User: The target is a YSIRK-family Gram-positive signal peptide protein from Mobiluncus mulieris, possibly just one domain of it.

Target sequence: MSIFRKFAAGVATIAVGAMMAGTAVAAGGSWDGEQRHYNVYSTYDEVVSSQFFMPPPRVDRFDMATSVYATVTAYDQSNEEQVRLCYTEPYGTKIVACTLYKEIDGFLPIQGIGNFQVVGPNAEQINGGIYNNVSAKGSFTIQHMFPKGPSRPLISDGGVDSLVVSY

Starting minibinder: GFKLKIEADEELLKDEIFREVVNYIILNAYLLLKAGYTSKEFLKEDIKDMVRKLASNYGIDIEFEEKEDELIIYFPDKDKELKVKIE

Model: Every structure and binding effect here is a computed best guess, not a measurement.

User: Binder Tyr24, in helix 2, packs against target Met54, Pro55 and Ser139 and hydrogen-bonds to Lys137's backbone. In the binder's helix 3, Met50 touches target Phe52, and Leu54 touches target Met54. Do Y24F, M50L and L54E together make the binder stickier?

Model: No, it is predicted to be far less sticky, with no reliable binding arrangement. Losing the tyrosine hydroxyl or putting a charge beside target Met54 could contribute, but neither is tested alone.

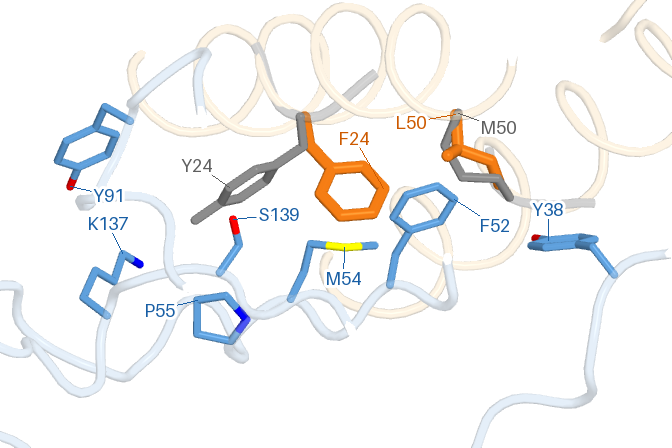
Y24F and M50L overlaid on the starting pose near target Phe52, Met54 and Lys137, with old side chains gray, new ones orange and target residues blue. Here and below, any dashes link polar atoms that lie close in one sampled model; the text goes by what most predictions agree on, which may be fewer bonds.

User: Binder loop residue Thr38 grazes target Tyr41. Is the T38K mutant predicted to bind more strongly?

Model: No, it appears comparable. The lysine only brushes target Tyr41 and Ser42, probably too peripheral to matter.

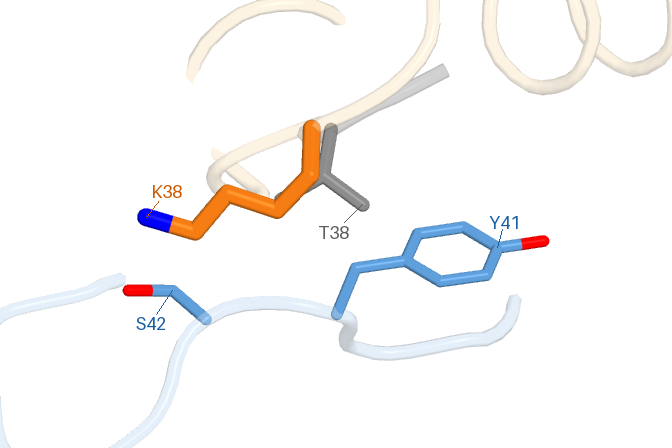
T38K beside target Tyr41 and Ser42.

User: In binder helix 2, Glu16 skims target Tyr91, Glu20 packs against it and forms a salt bridge with Lys137, and Leu32 contacts target Tyr38 and Phe52. What would you expect from E16K, E20T and L32K?

Model: Expect much weaker binding, with no dependable pose. A lysine may be poorly suited to replacing leucine against aromatic rings, though any of the three could be responsible.

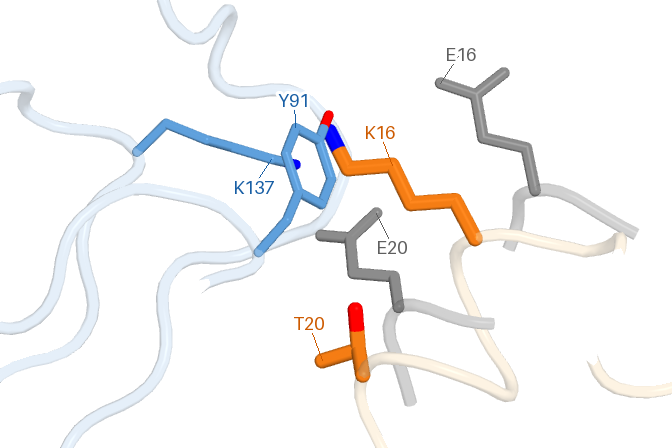
E20T and E16K overlaid on the starting pose, with target Tyr91 and Lys137.

User: Asn28, in binder helix 2, rests against target Phe52. Does N28Q tend to improve or spoil binding?

Model: It improves predicted binding, and this mutant becomes the working design. Gln28 still meets target Phe52, and its extra methylene may let it fit the ring better. The contacts don't explain the gain, however: binder Glu20 loses its salt bridge, and binder Tyr24 and Tyr58 lose packing against target prolines.

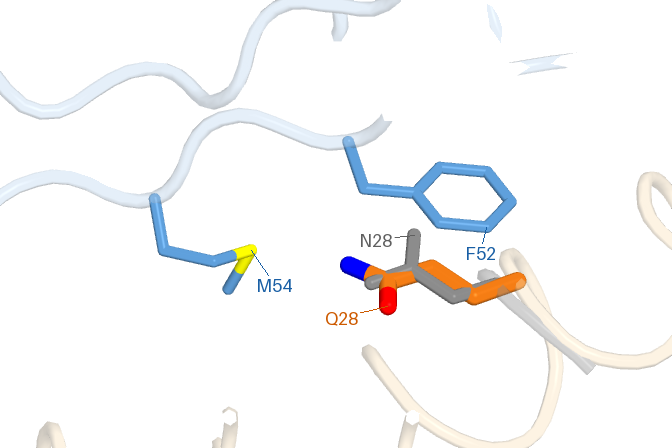
N28Q with target Phe52 and Met54.

User: Binder Glu20 leans on target Tyr91, and binder Leu54 on target Met54. Ala35, at the end of binder helix 2, makes backbone hydrogen bonds with target Tyr41 and Val48. Do E20F, A35H and L54S improve on the working design?

Model: Yes, modelled binding improves, and all three carry forward. The binder shifts, and its Phe20 reaches target Met54, Pro55, Pro90, Tyr91 and Lys137, a largely nonpolar patch suited to a ring. His35 keeps the bond to target Tyr41, packs against Tyr38, Ser49 and Ser50, and hydrogen-bonds to Ser50's backbone. Ser54 still touches target Met54.

The broader packing plausibly outweighs the hydrogen bonds that binder Asp49 and Lys53 lose, but no single mutation can be credited.

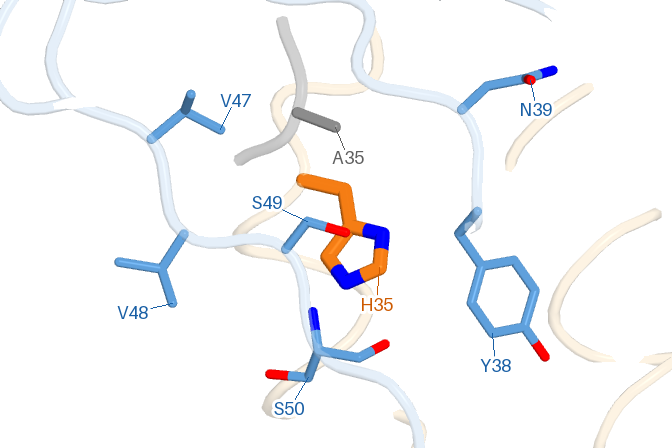
A35H with target Tyr38, Val48, Ser49 and Ser50.

User: Leu27, in binder helix 2, lies against target Thr88, Thr93 and Lys94. In the following binder loop, Tyr37 contacts target Tyr41, while Thr38 has no steady partner. How would L27Q, Y37F and T38S fare?

Model: They are predicted to be on par with the working design. Gln27 hydrogen-bonds to target Thr88 and Ser139 and packs against both threonines, perhaps trading nonpolar contact for polar bonds evenly. Phe37 still meets target Tyr41, and Ser38 stays free. None is kept.

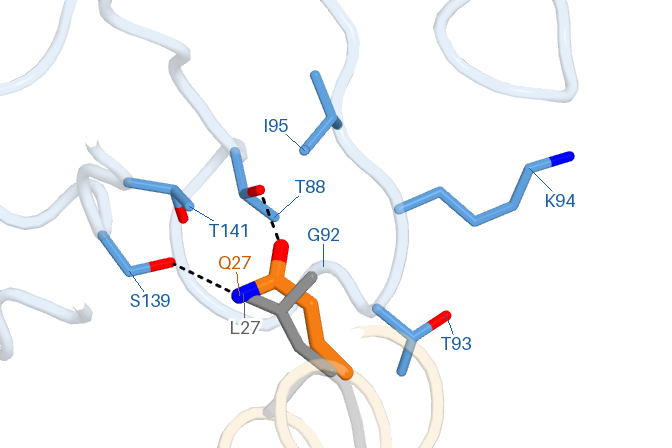
L27Q with target Thr88, Thr93, Lys94 and Ser139.

User: Binder Ile6 in strand 1 and Leu13 in helix 1 make no lasting target contact, and Val21 in helix 2 just grazes target Met54. Do I6E, L13V and V21L make it stickier?

Model: No, the prediction is far less sticky, without a trustworthy pose. Interface contacts offer little explanation. A charge replacing Ile6 might disturb the binder's own core, but that is conjecture.

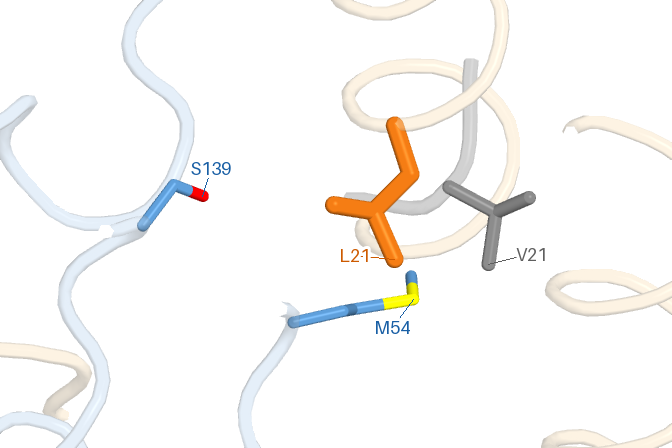
V21L overlaid on the working design's pose, with target Met54 and Ser139.

User: In binder helix 3, Asp49 brushes target Tyr38 and Asn57 touches Met54. Binder Tyr58 packs against target Met54, Pro56 and Pro57 and hydrogen-bonds to Lys137 and the backbone of Pro55 and Pro56. Is the D49S, N57K, Y58H mutant predicted to bind more strongly?

Model: No, it appears to bind far more weakly, and no convincing complex emerges. Histidine may be too small and polar to cover the prolines as tyrosine does, although the other mutations cloud that inference.

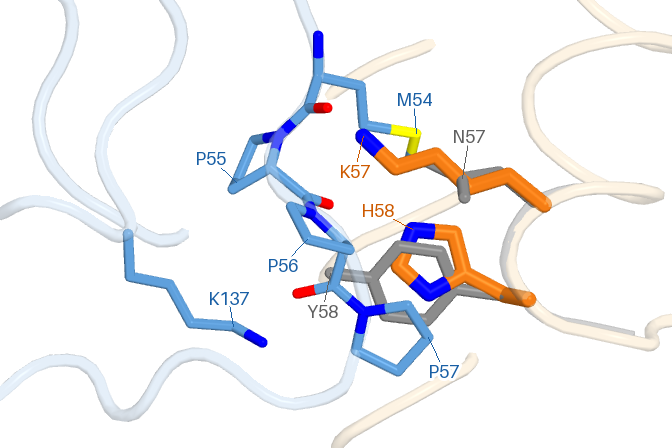
Y58H and N57K overlaid on the working design's pose, near target Met54, Pro55, Pro56 and Pro57.

User: Binder Tyr24 now packs against target Met54 and Ser139 and hydrogen-bonds to Met54's backbone. Phe42, in binder helix 3, touches target Tyr41, while Ile17, in helix 2, has no steady partner. What would you expect from I17N, Y24S and F42H?

Model: Expect stronger binding, probably, so this becomes the working design. Ser24 contacts target Phe52 and Met54, His42 keeps a ring against Tyr41, and Asn17 remains unengaged. Binder Leu27 gains target Phe52, while binder Leu31 exchanges Phe52 and Ile95 for Ser50. Binder Asn57 gains a hydrogen bond to target Pro55's backbone, as Tyr58 loses one to Pro56.

The small serine may let the helix settle more snugly, though its effect isn't isolated.

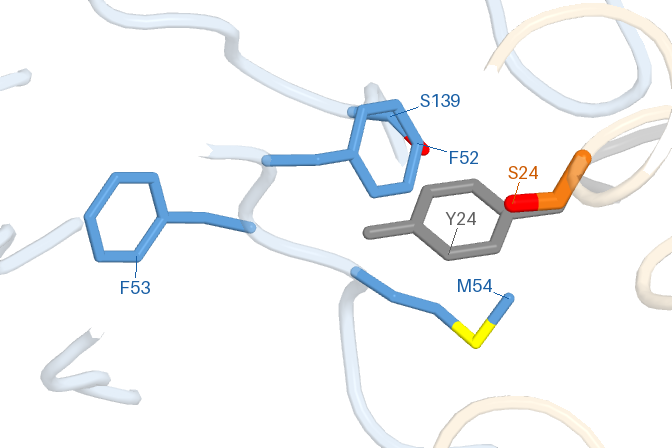
Y24S with target Phe52, Met54 and Ser139.

User: Binder Glu16 now hydrogen-bonds to target Tyr91 and packs against it. Does E16V help or hurt?

Model: It seems to do neither in the prediction. Valine cannot make that bond and hardly reaches the ring, suggesting this contact contributes little.

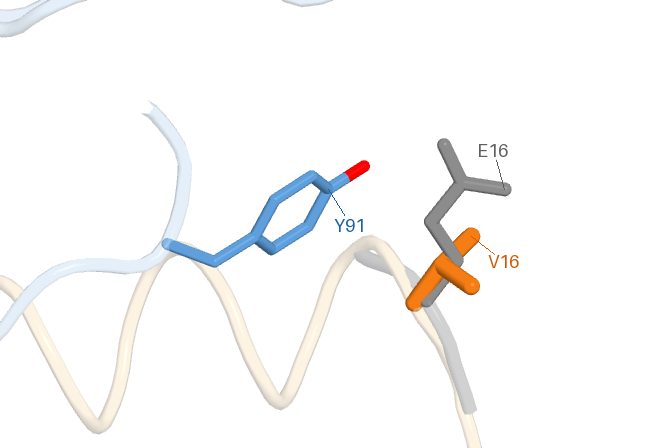
E16V beside target Tyr91.

User: Binder Tyr58 covers target Met54, Pro56 and Pro57 and hydrogen-bonds to Pro55's backbone. Does Y58W improve on the working design?

Model: No, computed binding is on a par, so tyrosine stays. Tryptophan preserves those contacts and adds packing against target Lys137. Either large aromatic with a hydrogen-bond donor apparently serves.

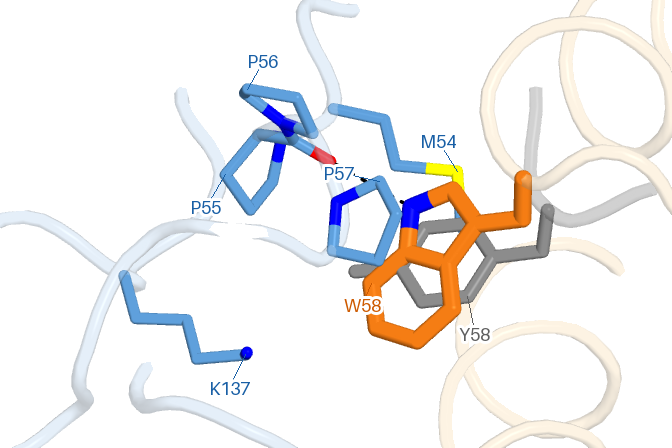
Y58W with target Met54, Pro55, Pro56, Pro57 and Lys137.

User: Arg19, in binder helix 2, lies against target Tyr91. Were the binder to carry R19Q, how would it fare?

Model: Its predicted binding roughly matches the working design's. Glutamine packs against the same ring, so the positive charge looks dispensable.

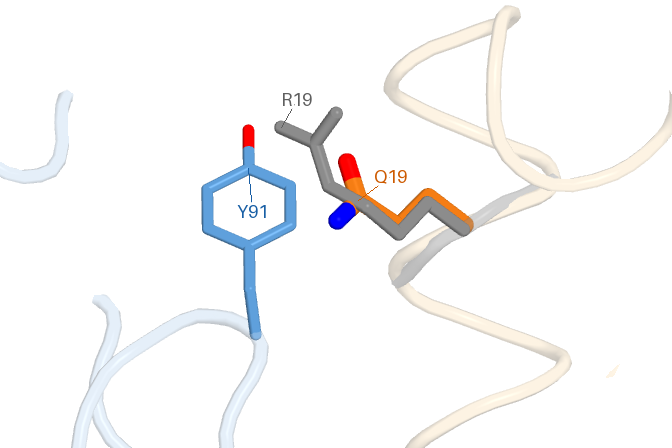
R19Q beside target Tyr91.

User: Unlike Arg19, binder Glu45 in helix 3 and Leu82 in strand 4 have no steady target contact. Does combining R19Q, E45K and L82I make it stickier?

Model: No, it is modelled as about equally sticky. Gln19 again meets target Tyr91, and the other two remain unengaged, which probably explains their lack of effect. The working design stands.

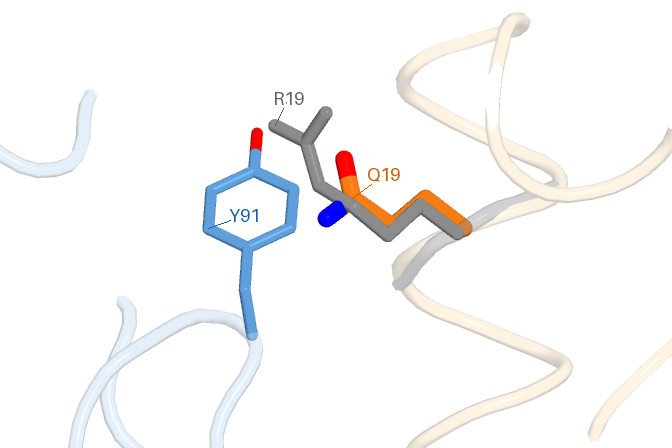
R19Q in the triple mutant, with target Tyr91.

User: In binder helix 2, Leu31 touches target Ser50 and Leu32 touches Tyr38. Lys53, in binder helix 3, is again hydrogen-bonded to target Gln35. Is the L31R, L32Y, K53L mutant predicted to bind more strongly?

Model: No, it appears to bind much more weakly. Arg31 meets target Ile95, Tyr32 packs against Tyr38 and hydrogen-bonds to it, and Leu53 scarcely reaches Gln35. The pose shifts, separating binder Phe20 from target Pro90 and binder Asp46 from target Tyr38. The longer, more polar replacements at 31 and 32 may push the helix out of place, costing more than the new bond supplies.

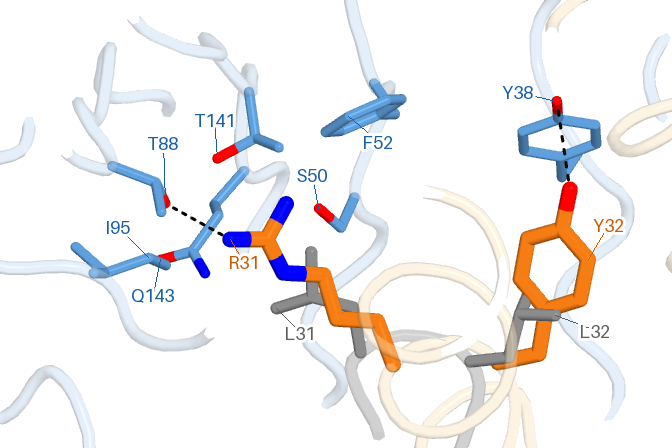
L31R and L32Y with target Tyr38, Ser50, Phe52 and Ile95.

User: Binder Val21 skims target Met54, binder Ser24 contacts target Phe52 and Met54, and binder Lys53 bonds to target Gln35. What would you expect from V21I, S24D and K53I?

Model: Expect weaker binding, likely. Ile21 packs against target Met54, and Asp24 hydrogen-bonds to Ser139 but leaves Phe52. Ile53 cannot keep the bond to target Gln35. Binder Leu31 regains target Ile95, while binder Tyr58 loses Pro56. Placing a carboxylate against methionine may be costly, though the three effects cannot be separated.

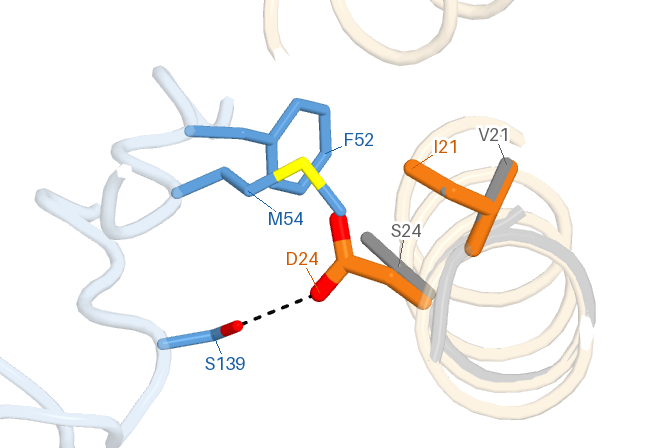
S24D and V21I with target Phe52, Met54 and Ser139.

User: Which design comes out best, and what does this target want from a binder?

Model: The best carries N28Q, then E20F, A35H and L54S, then I17N, Y24S and F42H. It has a confidently modelled interface and is predicted to bind far better than the start.

Final sequence: GFKLKIEADEELLKDENFRFVVNSIILQAYLLLKHGYTSKEHLKEDIKDMVRKSASNYGIDIEFEEKEDELIIYFPDKDKELKVKIE

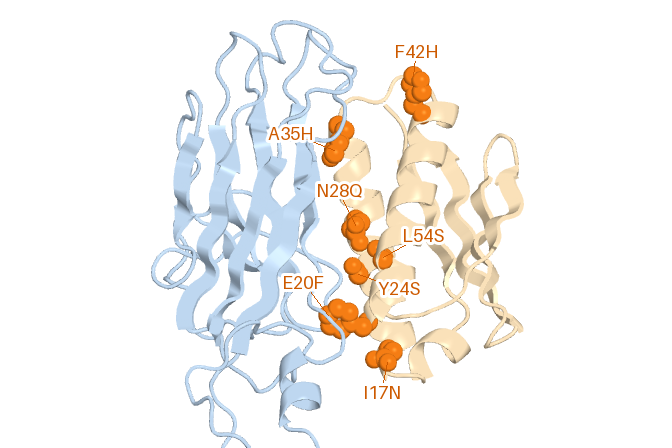
The final complex, with the target pale blue, the binder pale orange and side chains that differ from the start as orange spheres.

The predictions favor an interface carried by binder helices 2 and 3, with large aromatics against the target's proline-rich loops: Phe20 by Pro55, Pro90 and Tyr91, and Tyr58 or Trp58 by Pro56 and Pro57. Around target Phe52, they favor a small, uncharged binder residue at 24, leucine or glutamine at 27, and glutamine at 28, the only gain traced to one mutation. Near target Tyr38, Tyr41 and Ser50, they favor binder leucines at 31 and 32, histidine at 35, and rings at 37 and 42.

Binder positions 16, 19 and 38 look tolerant. Judging from combined mutants only, the predictions argue against charges at binder positions 24, 31, 32 and 54, a smaller ring at 58, and nonpolar replacements for Lys53. They also caution against disturbing hydrophobic residues that may support the binder's fold, and against assuming that an extra hydrogen bond will improve predicted binding.